# Designing an antibody Fv against a Paenibacillus S-Ena type endospore appendage

Target sequence: MSLSGEIFFDPKTGLENLTIWSSINNKELHTSITIYNDQKNTTSLLVHIFYNDGSYIFPVYPGNSRACSCQNITQIIVAPESEITNNCSGKFIMEIF

Starting design: VH: DVQLQESGPSLVKPSQTLSLTCSVTGDSVTRGAWSWIRKFPGNRLEYMGFVIVEDATSYNPSLKSRISITRDTSKNQYYLDLNSVTTEDTATYYCANGPGYYWGQGTLVTVSA VL: DIVLTQSPATLSVTPGNSVSLSCRASQSVEDLLHWYQQKSHESPRLLIKYVSQSMSGIPSRFSGSGSGTDFTLSINSVETEDFGMYFCQQLYGSAHTFGGGTKLEIK

Predicted complex (target, then binder):
Amino acid sequence: MSLSGEIFFDPKTGLENLTIWSSINNKELHTSITIYNDQKNTTSLLVHIFYNDGSYIFPVYPGNSRACSCQNITQIIVAPESEITNNCSGKFIMEIF
Amino acid sequence: DVQLQESGPSLVKPSQTLSLTCSVTGDSVTRGAWSWIRKFPGNRLEYMGFVIVEDATSYNPSLKSRISITRDTSKNQYYLDLNSVTTEDTATYYCANGPGYYWGQGTLVTVSA
Amino acid sequence: DIVLTQSPATLSVTPGNSVSLSCRASQSVEDLLHWYQQKSHESPRLLIKYVSQSMSGIPSRFSGSGSGTDFTLSINSVETEDFGMYFCQQLYGSAHTFGGGTKLEIK
Repeated sequence: MSLSGEIFFDPKTGLENLTIWSSINNKELHTSITIYNDQKNTTSLLVHIFYNDGSYIFPVYPGNSRACSCQNITQIIVAPESEITNNCSGKFIMEIF
Repeated sequence: DVQLQESGPSLVKPSQTLSLTCSVTGDSVTRGAWSWIRKFPGNRLEYMGFVIVEDATSYNPSLKSRISITRDTSKNQYYLDLNSVTTEDTATYYCANGPGYYWGQGTLVTVSA
Repeated sequence: DIVLTQSPATLSVTPGNSVSLSCRASQSVEDLLHWYQQKSHESPRLLIKYVSQSMSGIPSRFSGSGSGTDFTLSINSVETEDFGMYFCQQLYGSAHTFGGGTKLEIK
């Protein structure tokens, strides 16, 4: 199953974090998540991958994509690393096997 | 400027719960992740955990059974509760933004009978 | 847990000389490694994030390098204000482990 979407932060609305995935049924599934941070952005996007008993957090720099191949994810939360003064945009692609 | 300040008791008895407050100014606890870190005698640092949006938390596995980190966005504060303390929990406790972009001044907590 | 081994434990240096501090991880931590400075009676200060990215206001004599399991903090032409403790931290595993630190002191 493949899911994709836009990531968008507008400083005027005060949206500061985005949950792009939340699981109510934590089955033993393989997940691939790719985050793209738009080249025009002035900050990294921090990607927080949550498990039942831990987390993995990585940055995605402007103009780059970064992927995680993970199991048993409960949540994925994306946030700008720094306070933003301009719109901050990106994309995600999620594949579940 | 972001400023973080720890507050709470300086002395706690064994088996009790250690409860600390971090007060944040210059930023909102709704933005990003907010963490607790402690420094033991002998200069050893230990990451304890963080809280982020929708009260999602991640804890050091060594503390998972005893730790709770929460926040109150209306007060712009977040909290540490550490249950069942022993003398080995004596340390200076720091609150910090993210992994440690900004730190509080630290508060020494002694666990003693 | 991922262990970070910092060496040497103590490094004595004459101001003006250059030094390198080592941090070695028990397994790959990718680029998820930070360096902190803590001077006496102060809180830790983040110097370098993600191996090589200097924080705002950090003197250019500080630089970081490495990858995977071996990481280095370099200080070119050490100044008297640089003496203190230096810690590395990994953010790959959930424990976000710190190294044991290197004390930088005047020779």

The site on this appendage protein is mostly a face of strands, bearing target H48, F50, Y56, I57 and I77, along with charged target residues such as E16, R66 and E81.

All structures and binding outcomes here are computed predictions rather than measurements. Residues are numbered sequentially along each chain, not by an antibody scheme.

## Design 1

Problem: How do heavy-chain V53I and P99L, with light-chain S94T, affect the starting design?

Solution: Predicted affinity increases, and this becomes the working design. Heavy-chain I53 rests against target N17 and I77, as valine did. Heavy-chain L99 grazes target L46, where proline had no steady contact. Light-chain T94 keeps the hydrogen bond to the backbone of target S55 and adds packing against G54. A snugger fit may explain the gain, but this comparison cannot apportion credit.

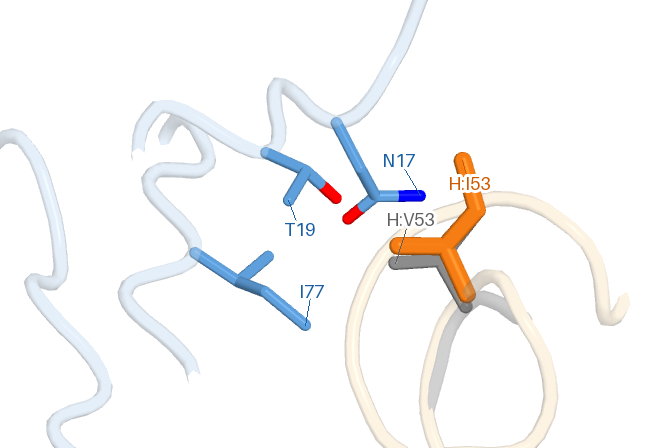
Heavy-chain V53I near target N17, T19 and I77, with the old side chain gray, the new one orange and target residues blue. Throughout, dashed lines are the polar contacts of just the one model drawn; the text follows the consensus of the predictions, so the two can differ.

## Design 2

Problem: What follows from heavy-chain T30I and L99V with light-chain L32T?

Solution: The design scores far below the working design. Heavy-chain I30 keeps its backbone hydrogen bond to target N17, and heavy-chain V99 remains marginal. Light-chain L32 lay against target Y56 and F58, whereas threonine only brushes Y56 and I57. Several backbone hydrogen bonds elsewhere disappear. Reduced cover of the aromatic rings is one plausible cost.

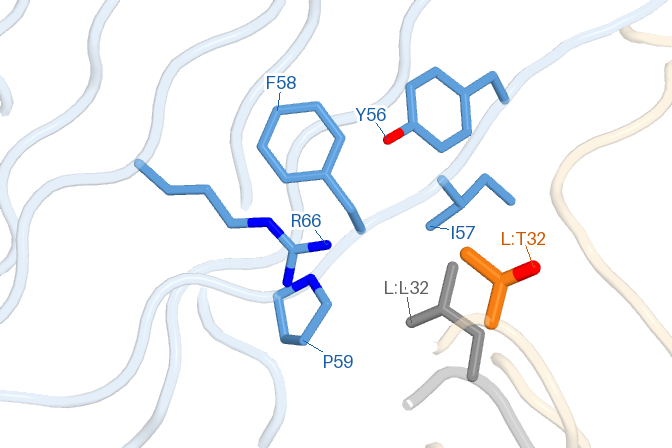
Light-chain L32T beside target Y56, I57 and F58.

## Design 3

Problem: How does the binder fare with heavy-chain F50V and I52T plus light-chain T94A?

Solution: These swaps are predicted to be severely damaging. Heavy-chain F50 and I52 together covered target H48, F50, I57 and I77, while light-chain T94 bonded to the backbone of target S55. Smaller side chains probably leave gaps, and alanine has no hydroxyl, but the variant cannot be placed reliably enough to check.

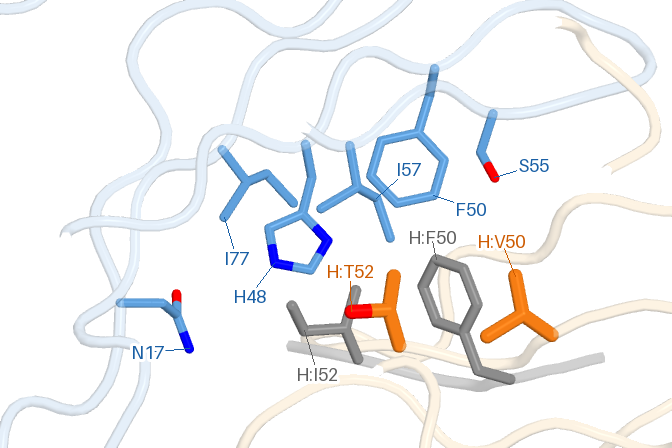
Heavy-chain I52T and F50V with target H48, F50, I57 and I77.

## Design 4

Problem: What does light-chain Y92D do alone?

Solution: Predicted affinity decreases sharply. Tyrosine leaned on target Y56, whereas aspartate meets it through a backbone hydrogen bond. The binder shifts, and heavy-chain residues 30 to 32 lose backbone bonds to target E16 and N17. Aspartate may be too short to fill the space beside the target ring.

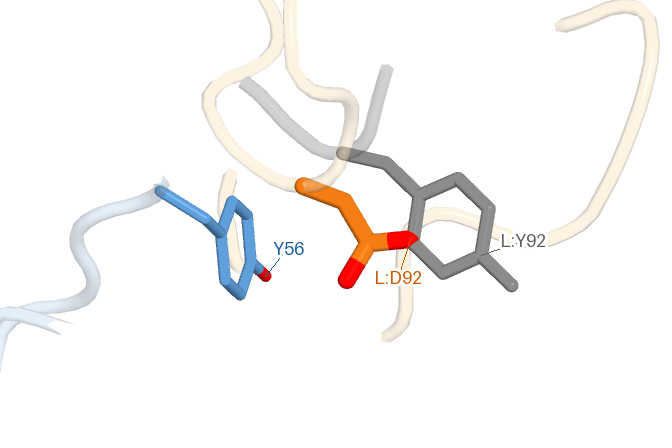
Light-chain Y92D beside target Y56, with the old binder laid onto the new pose.

## Design 5

Problem: What is the effect of light-chain E30Q?

Solution: The swap is predicted to impair binding. Glutamate formed a salt bridge with target R66 and a hydrogen bond to target Y56. Glutamine makes only a hydrogen bond to R66. Since the two side chains are similar in size, the negative charge probably matters.

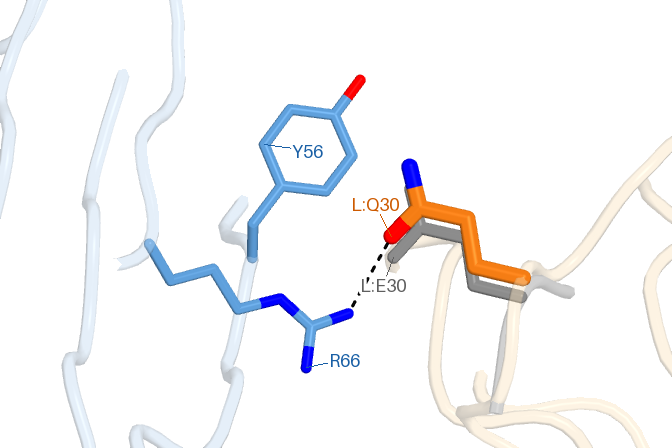
Light-chain E30Q with target Y56 and R66.

## Design 6

Problem: Where does a design with heavy-chain T30W and A56E and light-chain Y92N stand?

Solution: It scores far below the working design, and its placement is uncertain. Previously, heavy-chain T30 made a backbone bond to target N17, heavy-chain A56 touched target F50, and light-chain Y92 met target Y56. Tryptophan's bulk, a charge beside phenylalanine and asparagine's short reach are all possible causes.

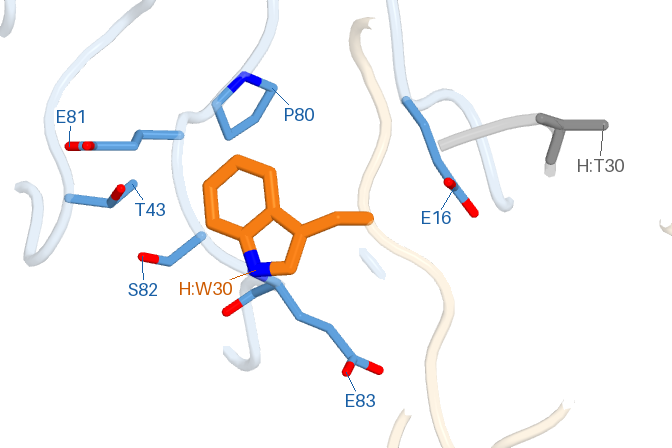
Heavy-chain T30W near target E16, E81 and E83, with the variant laid onto the earlier design's pose.

## Design 7

Problem: What happens with heavy-chain I52N and T57V and light-chain L32I?

Solution: The combination is predicted to be strongly deleterious, and no dependable pose emerges. Heavy-chain I52 sat against target H48, F50 and I77, a largely nonpolar patch that probably suits asparagine poorly. Heavy-chain T57 only skimmed target F50. The light-chain swap moves a branch point beside target Y56 and F58, so it could also contribute.

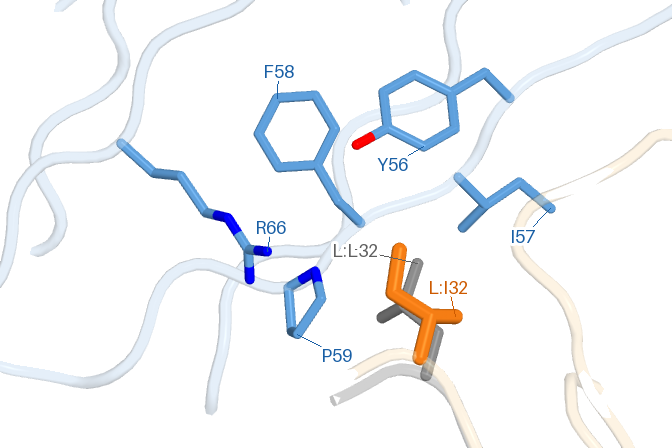
Light-chain L32I near target Y56, F58 and P59.

## Design 8

Problem: How do heavy-chain R31K and A56I perform together?

Solution: Predicted affinity decreases greatly. Heavy-chain K31 forms a salt bridge with target E16, but lacks arginine's backbone bond to that residue and its packing against target E83. Heavy-chain I56 touches target F50 and now Q75, while heavy-chain I52 loses contact with target F50. The larger residue may crowd its neighbor, though neither swap is isolated.

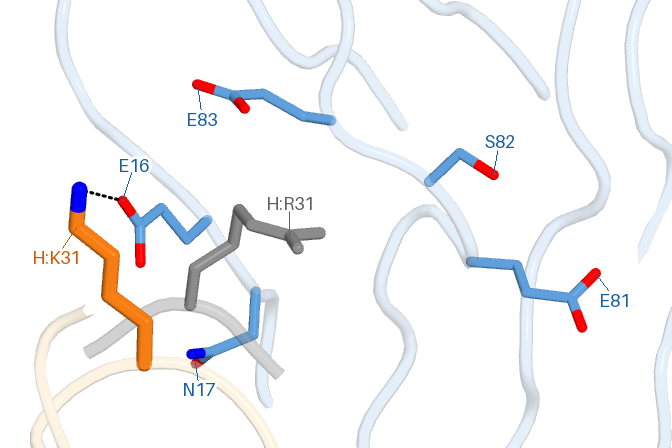
Heavy-chain R31K with target E16, N17 and E83.

## Design 9

Problem: What comes of heavy-chain F50I with light-chain Y92Q?

Solution: The pair is predicted to be neutral, and the working design stays. Heavy-chain I50 gives up phenylalanine's contacts with target H48, F50 and I57. Light-chain Q92 trades packing against target Y56 for a backbone hydrogen bond. The binder shifts, bringing heavy-chain I53 onto target H48 and F50, which may compensate.

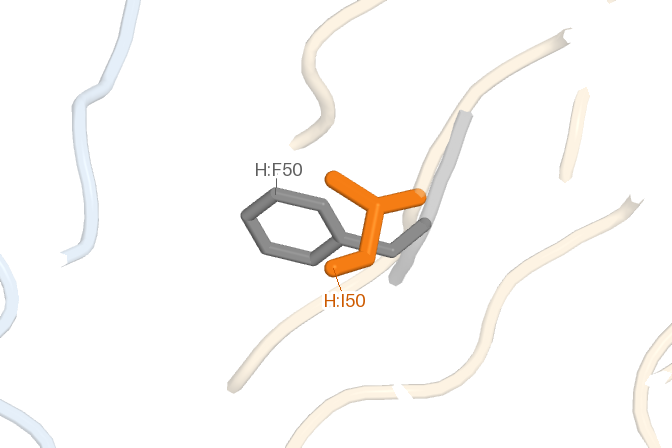
Heavy-chain F50I, with the old binder laid onto the new pose and no target residue close enough to draw.

## Design 10

Problem: What does restoring serine through light-chain T94S do?

Solution: It is predicted to impair binding. Serine keeps the contacts with target G54 and S55 and even adds a hydrogen bond to Y51, although heavy-chain G32 loses its backbone bond to target N17. The local contacts do not explain the decline, but the reversal suggests that threonine contributed in design 1.

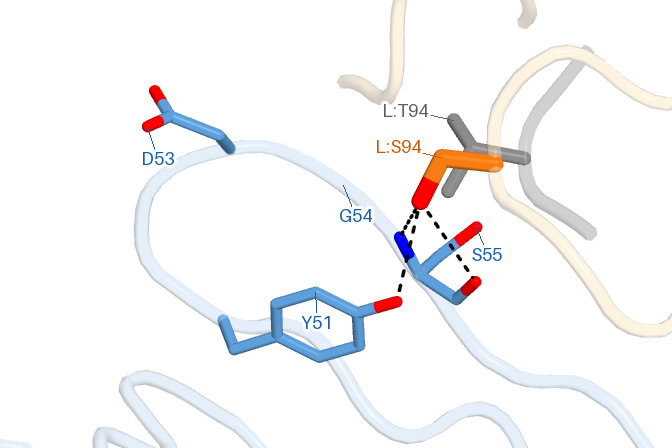
Light-chain T94S beside target Y51, G54 and S55.

## Design 11

Problem: How do heavy-chain T30N and L99W with light-chain Y50L compare?

Solution: They score far below the working design, without a trustworthy pose. Heavy-chain L99 only grazed target L46, and tryptophan may not fit there. The other swaps could disturb light-chain Y50's packing against target P59 or heavy-chain T30's backbone bond to target N17.

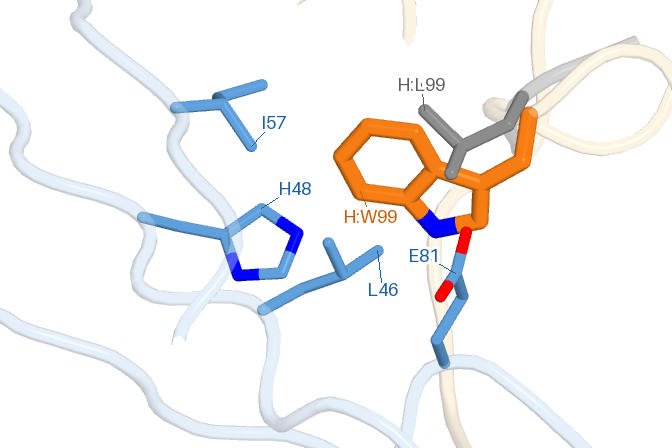
Heavy-chain L99W near target L46, H48, I57 and E81, with the variant laid onto the earlier design's pose.

## Design 12

Problem: What is the result of heavy-chain W34K?

Solution: The swap is predicted to be beneficial and joins the working design. Neither tryptophan nor lysine touches the target steadily, so contacts offer no explanation. An indirect effect on nearby loops is possible.

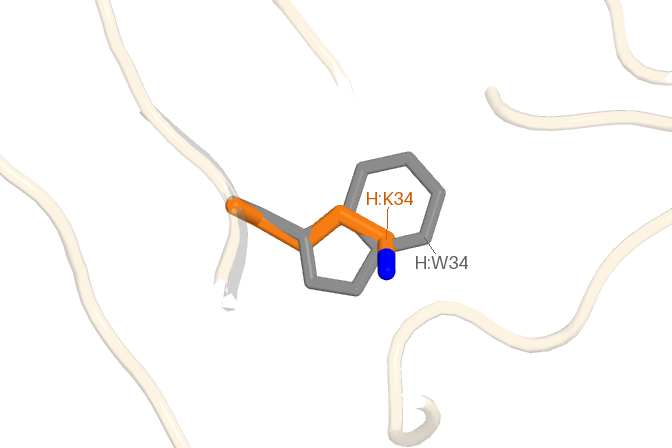
Heavy-chain W34K, with no target residue near enough to draw.

## Design 13

Problem: What do heavy-chain I53T and light-chain L91S bring?

Solution: Predicted affinity increases, and both swaps are carried forward. Heavy-chain T53 touches target N17 and I77 more lightly than isoleucine did, and light-chain residue 91 still just brushes target I57. Heavy-chain D55 gains a backbone hydrogen bond to target Q75, while heavy-chain T30 loses its bond to target N17 and some packing lapses. Smaller side chains may let the loops settle differently.

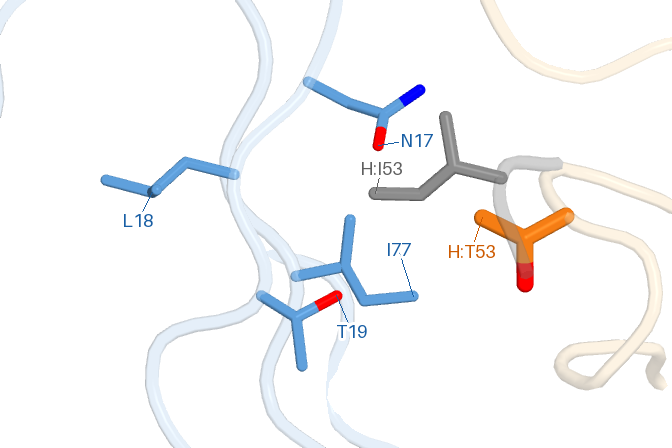
Heavy-chain I53T with target N17, T19 and I77.

## Design 14

Problem: How does light-chain Y92E fare?

Solution: It is predicted to be tolerated, scoring about level, and is not adopted. Glutamate lies against target Y56 as tyrosine did. The contrast with aspartate in design 4 suggests that reach matters more here than charge or an aromatic ring.

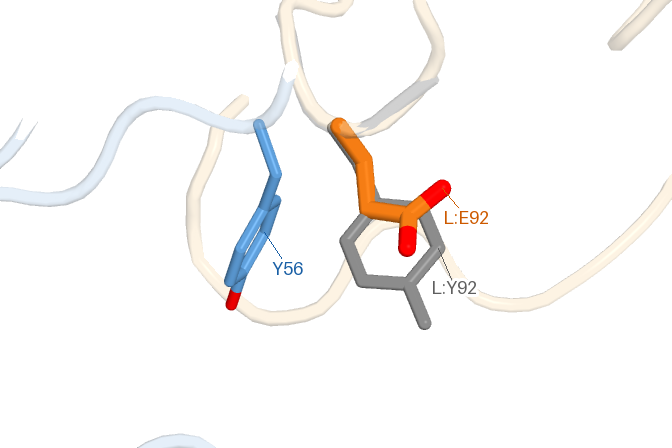
Light-chain Y92E beside target Y56.

## Design 15

Problem: What follows when heavy-chain I52T accompanies light-chain Y92I?

Solution: The pair is predicted to impair binding severely. Heavy-chain T52 retains target F50 but loses H48 and I77, and heavy-chain D55's bond to target Q75 disappears. Light-chain I92 still meets target Y56. The heavy-chain swap therefore looks the likelier cause, though it is not tested alone.

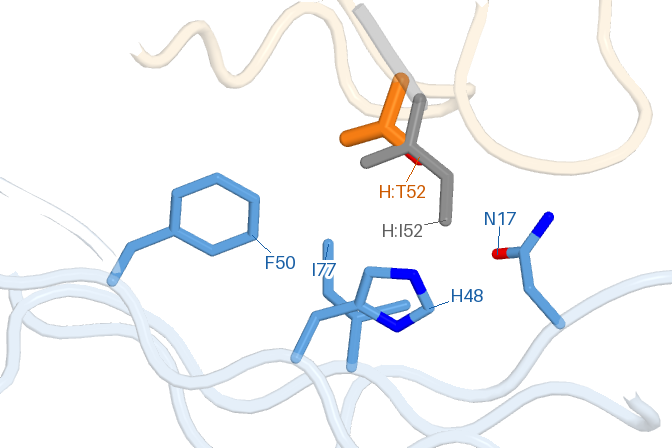
Heavy-chain I52T with target H48, F50 and I77.

## Design 16

Problem: What is the effect of heavy-chain R31F and Y101R?

Solution: Predicted affinity is about unchanged, so neither swap is kept. Heavy-chain F31 loses the salt bridge to target E16, but preserves the backbone bond, still lies against target E16 and E83, and adds S82. Heavy-chain R101 gives up tyrosine's hydrogen bond and packing with target E81 and merely grazes S82. The two effects may be small or may cancel.

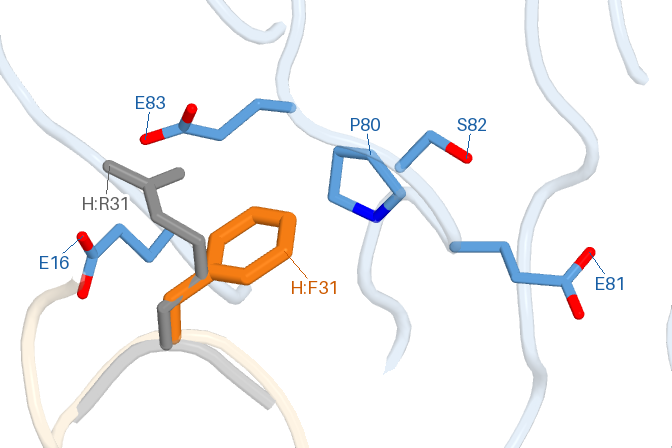
Heavy-chain R31F near target E16, S82 and E83.

## What this target wants

Design 13 is the best overall, with predicted binding far above the start. It carries heavy-chain W34K, V53T and P99L, and light-chain L91S and S94T.

Final design: VH: DVQLQESGPSLVKPSQTLSLTCSVTGDSVTRGAKSWIRKFPGNRLEYMGFVITEDATSYNPSLKSRISITRDTSKNQYYLDLNSVTTEDTATYYCANGLGYYWGQGTLVTVSA VL: DIVLTQSPATLSVTPGNSVSLSCRASQSVEDLLHWYQQKSHESPRLLIKYVSQSMSGIPSRFSGSGSGTDFTLSINSVETEDFGMYFCQQSYGTAHTFGGGTKLEIK

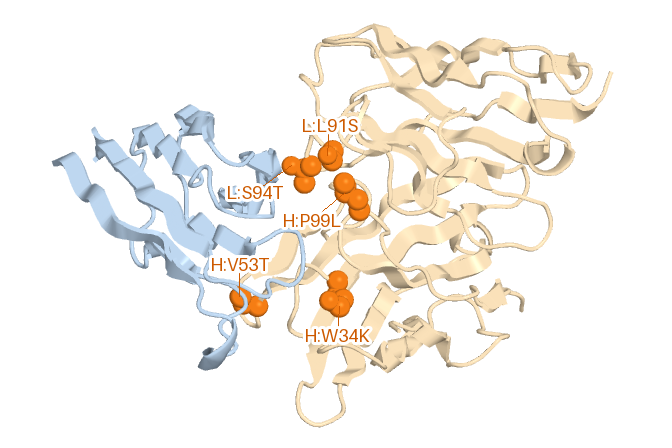
The final complex, with the target pale blue, the binder pale orange and side chains that differ from the start as orange spheres.

In the heavy chain, the predictions favor hydrophobic cover for target H48, F50, I57 and I77. Heavy-chain I52 and F50 supply it, with a small heavy-chain A56 alongside. Heavy-chain position 31 appears to suit a large side chain spanning target E16 and E83. Lysine is preferred to tryptophan at heavy-chain 34, despite making no steady contact.

In the light chain, they favor a negative charge at 30, facing target R66, and threonine at 94, beside target G54 and S55. Light-chain 92 suits a side chain long enough to lie against target Y56, such as tyrosine or glutamate. The small polar pair of heavy-chain T53 and light-chain S91 is favored jointly.

The clearest swaps to avoid are light-chain Y92D, E30Q and T94S. The predictions also disfavor polar residues at heavy-chain 52 and replacements of heavy-chain T30 or light-chain L32, although that evidence comes only from combined swaps.